User: What surface does this antibody Fv cover on its target, a glutamate decarboxylase from a Bacillota bacterium?

The target, possibly one domain of the protein: MWKVIYIAPSIHVAKRLKELLTAEGLLVTERALGGGETVSHGPIELLVPKSEAAEAHEILNRMLCSQAMGVRPRG

The starting Fv: VH: QVQLQQSGPELVKPGASVKISCKASGYDVNKYAMNWVKQRPGQGLEWIGRIRYGSGVMNYSEKFKGKATLTADKSSSTAYMHLSSLTSVDSAVYFCARLPRTPEDDDEDHYWGQGTSVTVSS VL: DILLTQSPAILSVSPGERVSLSCRASQSIEKDLHWYQQRTNGSPRPLIKYATTLESGIPSRFSGSGSGTDFTLNINSVESEDIADYFCQQNDDTPFTFGAGTKLELK

Folding the sequences together gives this model.
């Protein structure tokens, strides 16, 4: 089962965060907000397996604290 | 070939500590967490927790918080479990395991270490 | 925590018989259920991943079925080497949990 852990404002932000989370050993997938086909515009959901969600949130929070001036969380 | 090689048996006194190692080979350890499992005779299997090599992020079963401490050394591909303040209920076989992450990746099998016996005796 | 209840606790069989082992989850775990064999003094041997997928190197007499809360491990024709404990494990959510097991023994 997949859980949404973050809503990125764009596909560019989503791809960057997916790269960073994947480098930390998380299995990450993207979905256009609302569950439709992936598009190049608009908000993108990032999902991880349910069993990895707590660790994913911890890793994401650490990234945001170290990058407060760069990438901002949505949700 | 994926292999998980654990350290040898431990015989210790009550109140002591022990550190068990699990050396991984045959895969990129940064892609998977290392899980730890306890097995007492007649008690079945209990998941202790897991640790991720790169980030060091851990997830513990609540029952084992304060008892088990997980660490990992990415450069040696070795995970460790430290058990503290040992009593007779800690006598068990302890396994490390690499578990699959998702059903969508058919190539991901389960892999288990050979087990490390810990005996707490007076 | 997700409780896995296995039945029966002990199953006595003759070689060649077909057996079915049950594992029931306290809530839906979709297909996030795995089956293991464990012989005396052995490590857990993975048999079935994600309810239905056979692990590498496992004989085709083993099969798994189910989803949601009710799961079954089948052994089509039991062989003497199949005498062992069998247990289920879920990875739908942490803490991961195991069933108490079914002991398979010869009549």
């Amino acid at each position: 089962m997949w859980k949404v852990i973050y809503i990125a404002p764009s596909i560019h932000v989503a791809k960057r965060l997916k790269e960073l989370l994947t480098a930390e050993g998380l299995l990450v997938t993207e979905r256009a907000l609302g569950g439709g086909e992936t598009v190049s515009h608009g908000p993108i959901e990032l999902l991880v397996p349910k069993s990895e969600a707590a660790e994913a949130h911890e890793i994401l929070n650490r990234m945001l604290c170290s990058q407060a001036m760069g990438v901002r969380p949505r949700g | 070939q994926v292999q998980l090689q654990q350290s040898g048996p431990e015989l210790v006194k009550p109140g002591a500590s022990v550190k068990i190692s699990c050396k991984a080979s045959g895969y990129d350890v940064n892609k998977y967490a290392m899980n730890w499992v306890k097995q007492r005779p007649g008690q079945g299997l209990e998941w202790i927790g897991r640790i991720r090599y790169g980030s060091g992020v851990m997830n513990y079963s609540e029952k084992f918080k304060g008892k088990a401490t997980l660490t990992a050394d990415k450069s040696s591909s070795t995970a460790y479990m430290h058990l503290s303040s040992l009593t007779s209920v800690d006598s068990a076989v302890y396994f490390c395991a690499r578990l699959p992450r998702t059903p969508e990746d058919d190539d991901e099998d389960h892999y288990w270490g050979q087990g490390t016996s810990v005996t707490v005796s007076s | 925590d997700i409780l896995l209840t296995q039945s029966p606790a002990i199953l006595s069989v003759s070689p060649g018989e077909r057996v079915s082992l049950s594992c029931r989850a306290s809530q839906s775990i979709e297909k996030d259920l795995h089956w293991y064999q464990q012989r005396t003094n052995g490590s857990p041997r993975p048999l079935i991943k994600y309810a239905t997928t056979l692990e590498s190197g496992i004989p085709s007499r083993f099969s798994g079925s189910g989803s949601g809360t009710d799961f079954t491990l089948n052994i089509n024709s039991v062989e003497s080497e199949d005498i062992a404990d069998y247990f289920c494990q879920q990875n739908d959510d942490t803490p991961f949990t195991f069933g108490a097991g079914t002991k398979l023994e010869l009549k």

Advisor: It covers glutamate-rich helical segments and the loops beside them. Nothing here comes from an assay: structures and binding effects alike are computed predictions.

Binder residues carry HC or LC for heavy or light chain, and unprefixed residues are the target's. Numbering is sequential along each chain and follows no antibody scheme. At the start, HC R50 and HC R52 face the acidic patch formed by E52 and E55, while LC D92 pairs with K50.

User: What happens with LC E30W and LC T94V?

Advisor: Predicted binding is essentially unchanged, so the starting design remains the current lead. In CDR-L1, tryptophan rests against M1 as the glutamate does. In CDR-L3, valine trades threonine's glancing contact with S51 for an equally faint one with A54. Neither new side chain seems to add much.

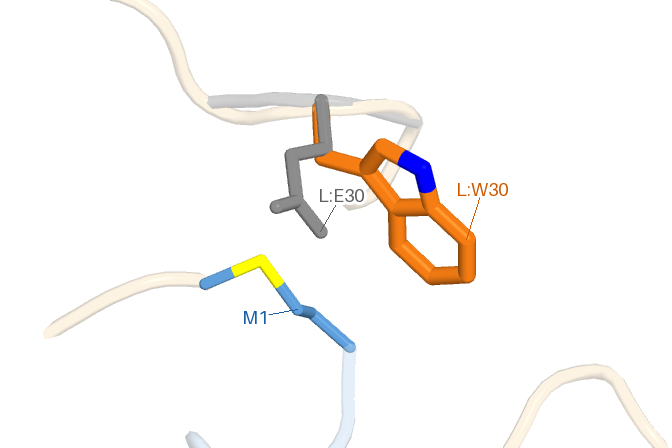
LC E30W beside target M1, with the old binder laid onto the new pose, the old side chain gray, the new one orange and target residues blue. These views use one predicted model apiece and draw its polar contacts as dashes; the text counts only contacts that most of the models share.

User: And HC R52K with LC D93K?

Advisor: This mutant ranks far worse. In the current lead, HC R52 forms salt bridges with E52 and E55 and hydrogen-bonds to the G25 backbone, while LC D93 lies against K50. The mutant has no reliable predicted placement, so its contacts are unknown. Lysine at LC 93 may repel K50, but either substitution could be responsible.

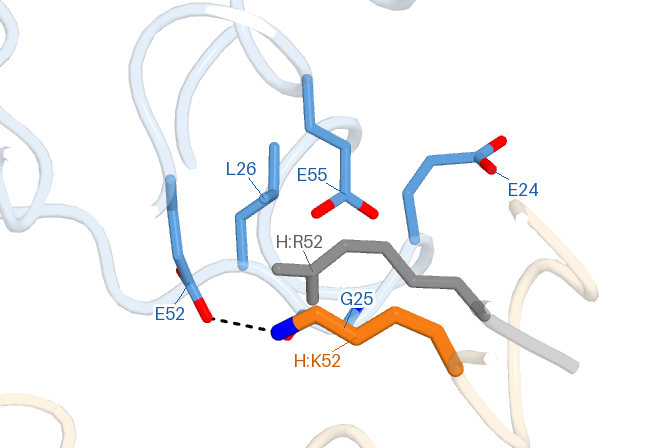
HC R52K with target G25, E52 and E55.

User: How do HC G54N and LC D32G fare?

Advisor: The pair is predicted to bind better and becomes the current lead. In CDR-H2, asparagine settles against E24, which glycine only grazes, and neighbouring HC S55 gains a hydrogen bond to E24 while losing contact with I59. The LC substitution gives up just a faint touch on M1. A closer fit around E24 is a plausible cause, though neither change is tested alone.

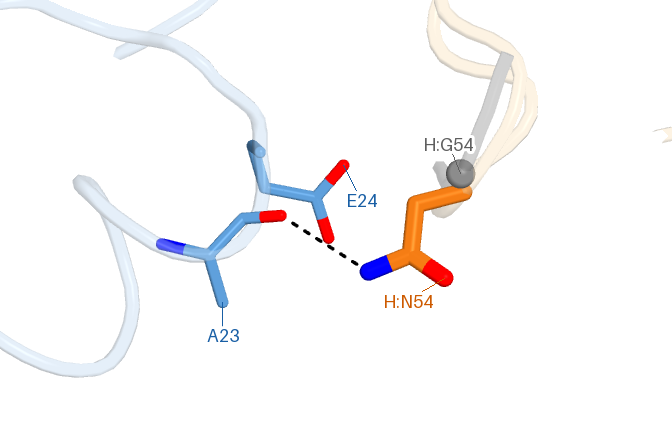
HC G54N with target A23 and E24.

User: What about HC R101G plus LC D93F?

Advisor: Predicted binding is greatly reduced. Glycine in CDR-H3 loses the arginine's contact with L27 and scarcely reaches E52. Phenylalanine still lies against K50 but offers it no complementary charge. The contacts of LC E30 with M1 and LC F96 with S51 also disappear, so the harm may be spread over several loops.

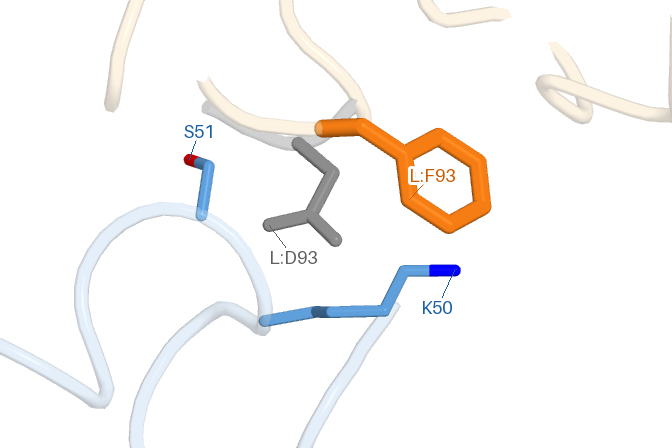
LC D93F with target K50 and S51.

User: What comes of HC V57S and LC D93N?

Advisor: They underperform badly in silico. HC V57 nestles against E55, E58 and I59 on a target helix, and serine replaces that packing with a hydrogen bond to E55. Nearby, HC S55 loses its hydrogen bonds to E24 and R62, while LC N93 lets go of K50. The new polar bond apparently cannot make up for these losses.

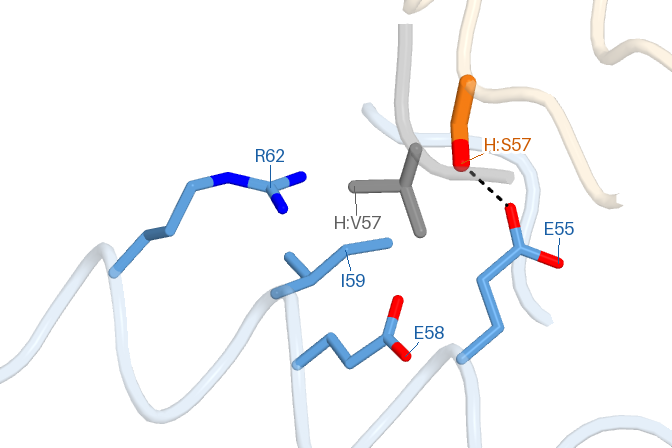
HC V57S with target E55, E58, I59 and R62.

User: How about the neighbouring substitutions HC N54L and HC S55Y?

Advisor: They are predicted to be tolerated, with no gain, so neither is kept. Leucine contacts A23 where asparagine contacts E24. Tyrosine now leans on E24, without the serine's hydrogen bonds to E24 and R62. Packing by the larger side chains may offset the lost bonds.

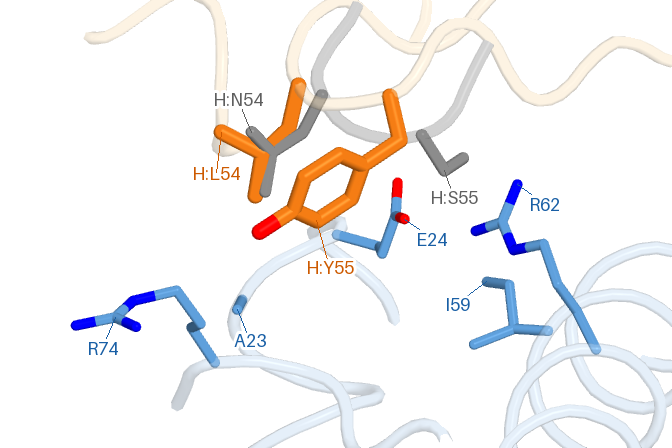
HC N54L and HC S55Y with target A23, E24, I59 and R62.

User: What do HC R50Y and LC D92P do?

Advisor: They are predicted to be severely damaging. HC R50 normally forms a salt bridge with E55 and a hydrogen bond to the S51 backbone, and LC D92 forms a salt bridge with K50. No dependable binding geometry emerges for the mutant. Removing both charges is a likely reason, and proline may also distort CDR-L3.

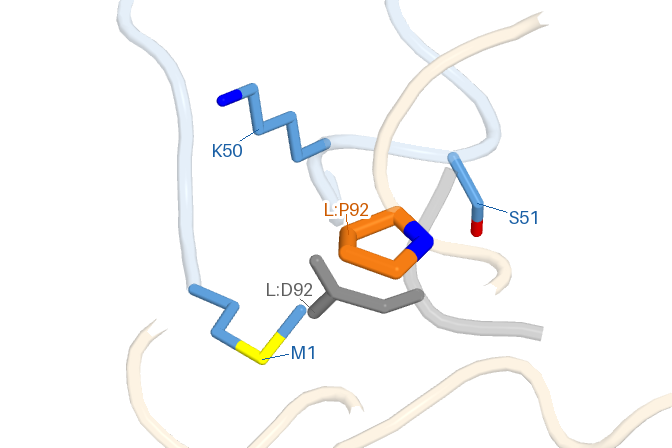
LC D92P with target M1, K50 and S51.

User: And HC T102S together with LC F96L?

Advisor: This mutant ranks about the same, and the current lead stays. Serine only brushes L27, where threonine packs, and leucine loses the phenylalanine's contact with S51. Meanwhile HC R50 and HC R52 gain packing against E55, as does HC V57 against R62. Either the lost contacts matter little or these gains compensate.

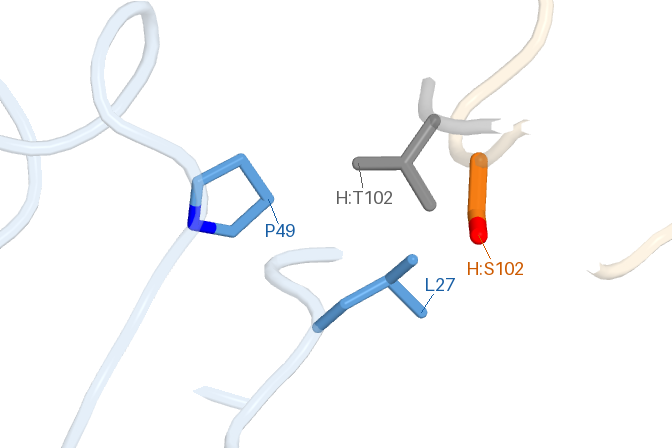
HC T102S with target L27 and P49.

User: What is the effect of LC D92K and LC D93T?

Advisor: The mutant is predicted to bind much worse. LC K92 touches M1 and K50, but puts a positive charge beside K50 where the aspartate makes a salt bridge. LC T93 holds no steady contact, and HC N54 and HC S55 lose their grip on E24. This suggests that charge matters more near K50 than mere contact.

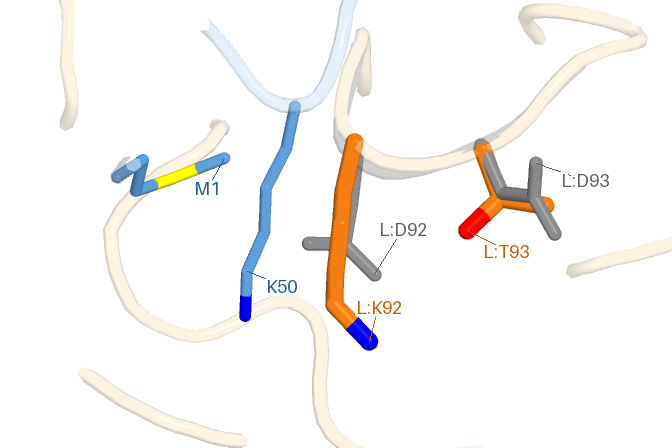
LC D92K and LC D93T with target M1 and K50, the old binder laid onto the new pose.

User: How do HC R52L and HC T102R compare with the current lead?

Advisor: They outperform it in silico, and both are carried forward. Leucine gives up the salt bridges of HC R52 with E52 and E55 and simply packs against E55. However, HC R101 now forms a salt bridge with E52 and hydrogen-bonds to the G25 backbone. HC R102 keeps the threonine's contact with L27, and HC P103 picks up M1 as LC E30 releases it. One arginine appears to take over part of another's job, though which substitution drives the gain is unresolved.

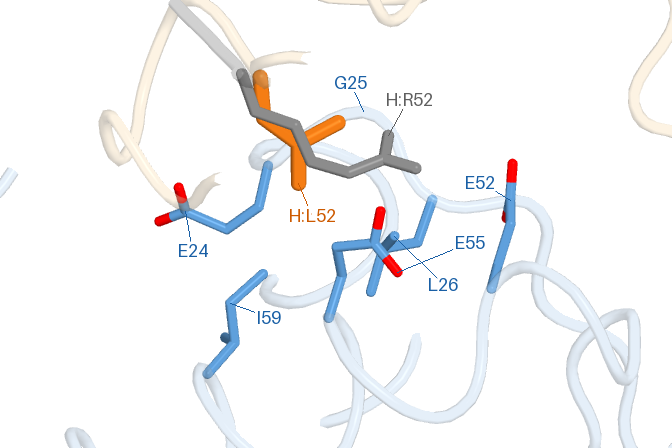
HC R52L with target G25, L26, E52 and E55.

User: What about HC L52D with HC P103Y?

Advisor: Predicted binding is sharply reduced. In the current lead, HC L52 sits against E55, and HC P103 fits against M1, W2 and P49. The mutant cannot be placed on the target with confidence. Aspartate may be repelled by the glutamates, and tyrosine may be too bulky for the proline's spot.

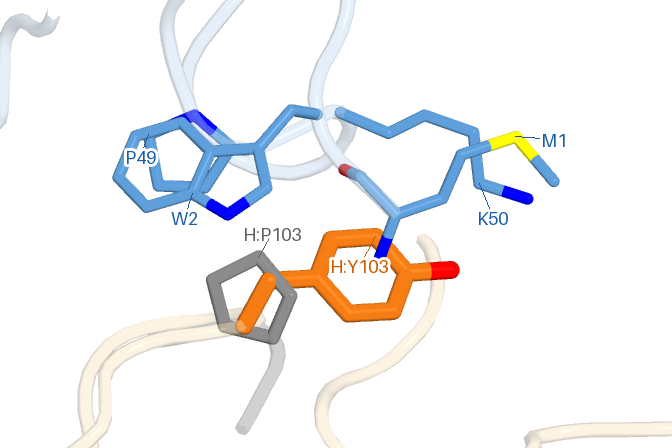
HC P103Y with target M1, W2, P49 and K50, the mutant laid onto the earlier design's pose.

User: What happens with HC A33P and LC T94S?

Advisor: These substitutions are predicted to be advantageous, and the mutant becomes the current lead. Serine hydrogen-bonds to the backbone of S51, a residue that threonine only packs against. In CDR-H1, proline just reaches E52, whereas alanine has no steady contact. LC D93 also gains a salt bridge with K50, and HC E104 gains packing against W2, so part of the benefit may be indirect.

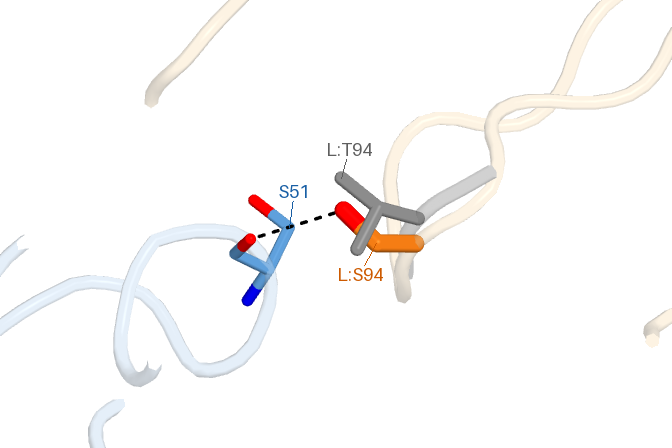
LC T94S with target S51.

User: And HC E104D with LC F96D?

Advisor: The pair ranks much worse. HC E104 hydrogen-bonds to W2 and rests against it, while the shorter aspartate does neither. LC D96 loses the ring's contact with S51. Because leucine also loses that contact and is tolerated, the likelier causes are the lost hold on W2 or the new negative charge at LC 96.

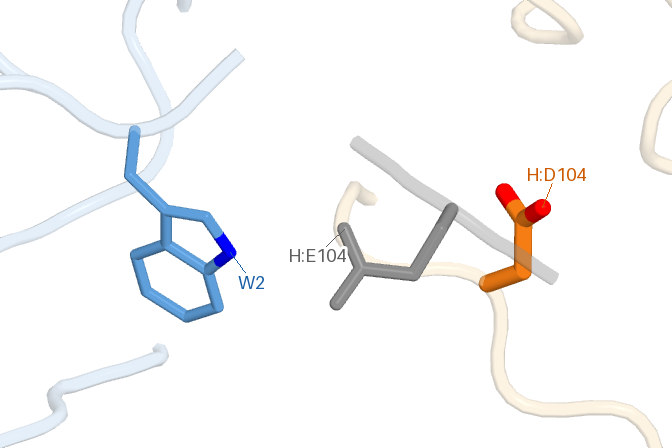
HC E104D with target W2.

User: How do HC L52S and HC R101T fare?

Advisor: They are predicted to bind far worse. Serine removes the leucine that covers G25 and E55. Threonine removes the arginine that pairs with E52, bonds to the G25 backbone and lies along L27. The mutant's pose is too uncertain to read, but with arginine at neither position, E52 plausibly lacks a partner.

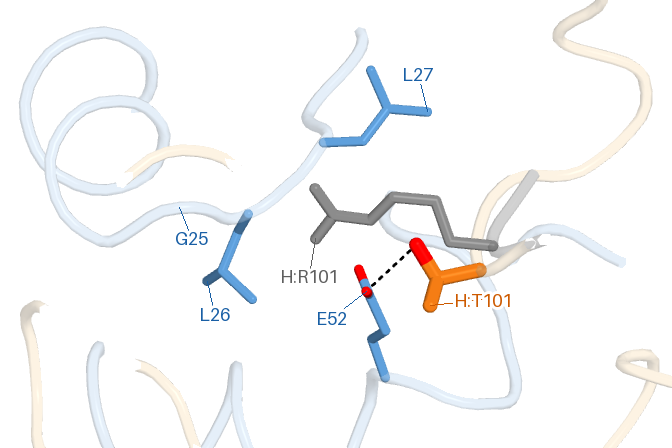
HC R101T with target G25, L26, L27 and E52.

User: What do HC R50S and HC S55I do?

Advisor: They are predicted to be highly damaging. HC S50 loses the arginine's bonds to E55 and the S51 backbone, and HC N59 also loses its hydrogen bond to E55. Isoleucine contacts E24 and I59 but lacks the serine's backbone hydrogen bond to R62. Since tyrosine is tolerated at HC 55 in an earlier mutant, the missing arginine is the stronger suspect.

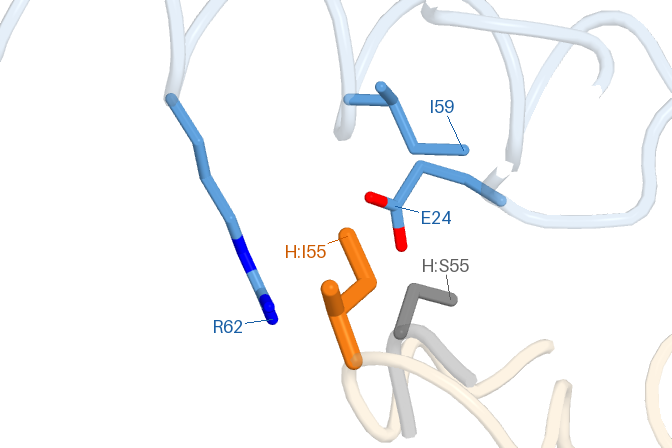
HC S55I with target E24, I59 and R62.

User: Which design is best overall?

Advisor: It combines HC A33P, HC R52L, HC G54N, HC T102R, LC D32G and LC T94S. It ranks far better than the start, and its interface is predicted with confidence.

Its sequence: VH: QVQLQQSGPELVKPGASVKISCKASGYDVNKYPMNWVKQRPGQGLEWIGRILYNSGVMNYSEKFKGKATLTADKSSSTAYMHLSSLTSVDSAVYFCARLPRRPEDDDEDHYWGQGTSVTVSS VL: DILLTQSPAILSVSPGERVSLSCRASQSIEKGLHWYQQRTNGSPRPLIKYATTLESGIPSRFSGSGSGTDFTLNINSVESEDIADYFCQQNDDSPFTFGAGTKLELK

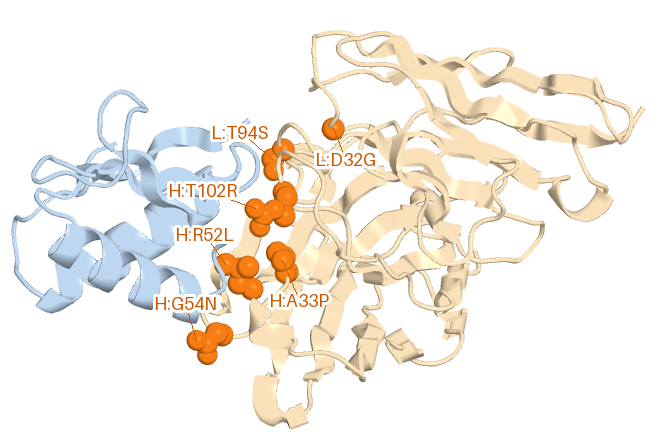
The whole final complex, with the target pale blue, the binder pale orange and the side chains that differ from the start as orange spheres.

User: So what does this target want from a binder?

Advisor: The predictions favor matched charges, although substitutions always come in pairs here, so individual roles are inferred. Arginines at HC 50 and HC 101 meet E55 and E52 while bonding to the target's backbone, and aspartates at LC 92 and LC 93 meet K50. Every mutant that replaces one of these ranks far worse.

Around them, the predictions favor nonpolar packing from HC L52 and HC V57 near E55, and from HC P103 against M1, W2 and P49. Polar side chains of suitable reach complete the interface: HC N54 at A23 and E24, HC N59 at E55, HC E104 at W2 and LC S94 at S51. There is room for variation at HC 54, HC 102, LC 30 and LC 94.

The predictions argue against lysine near K50, against aspartate at HC 52 or LC 96, and against shrinking HC V57 or HC E104. Giving up a salt bridge looks affordable only where other binder residues still pair with the target's charges.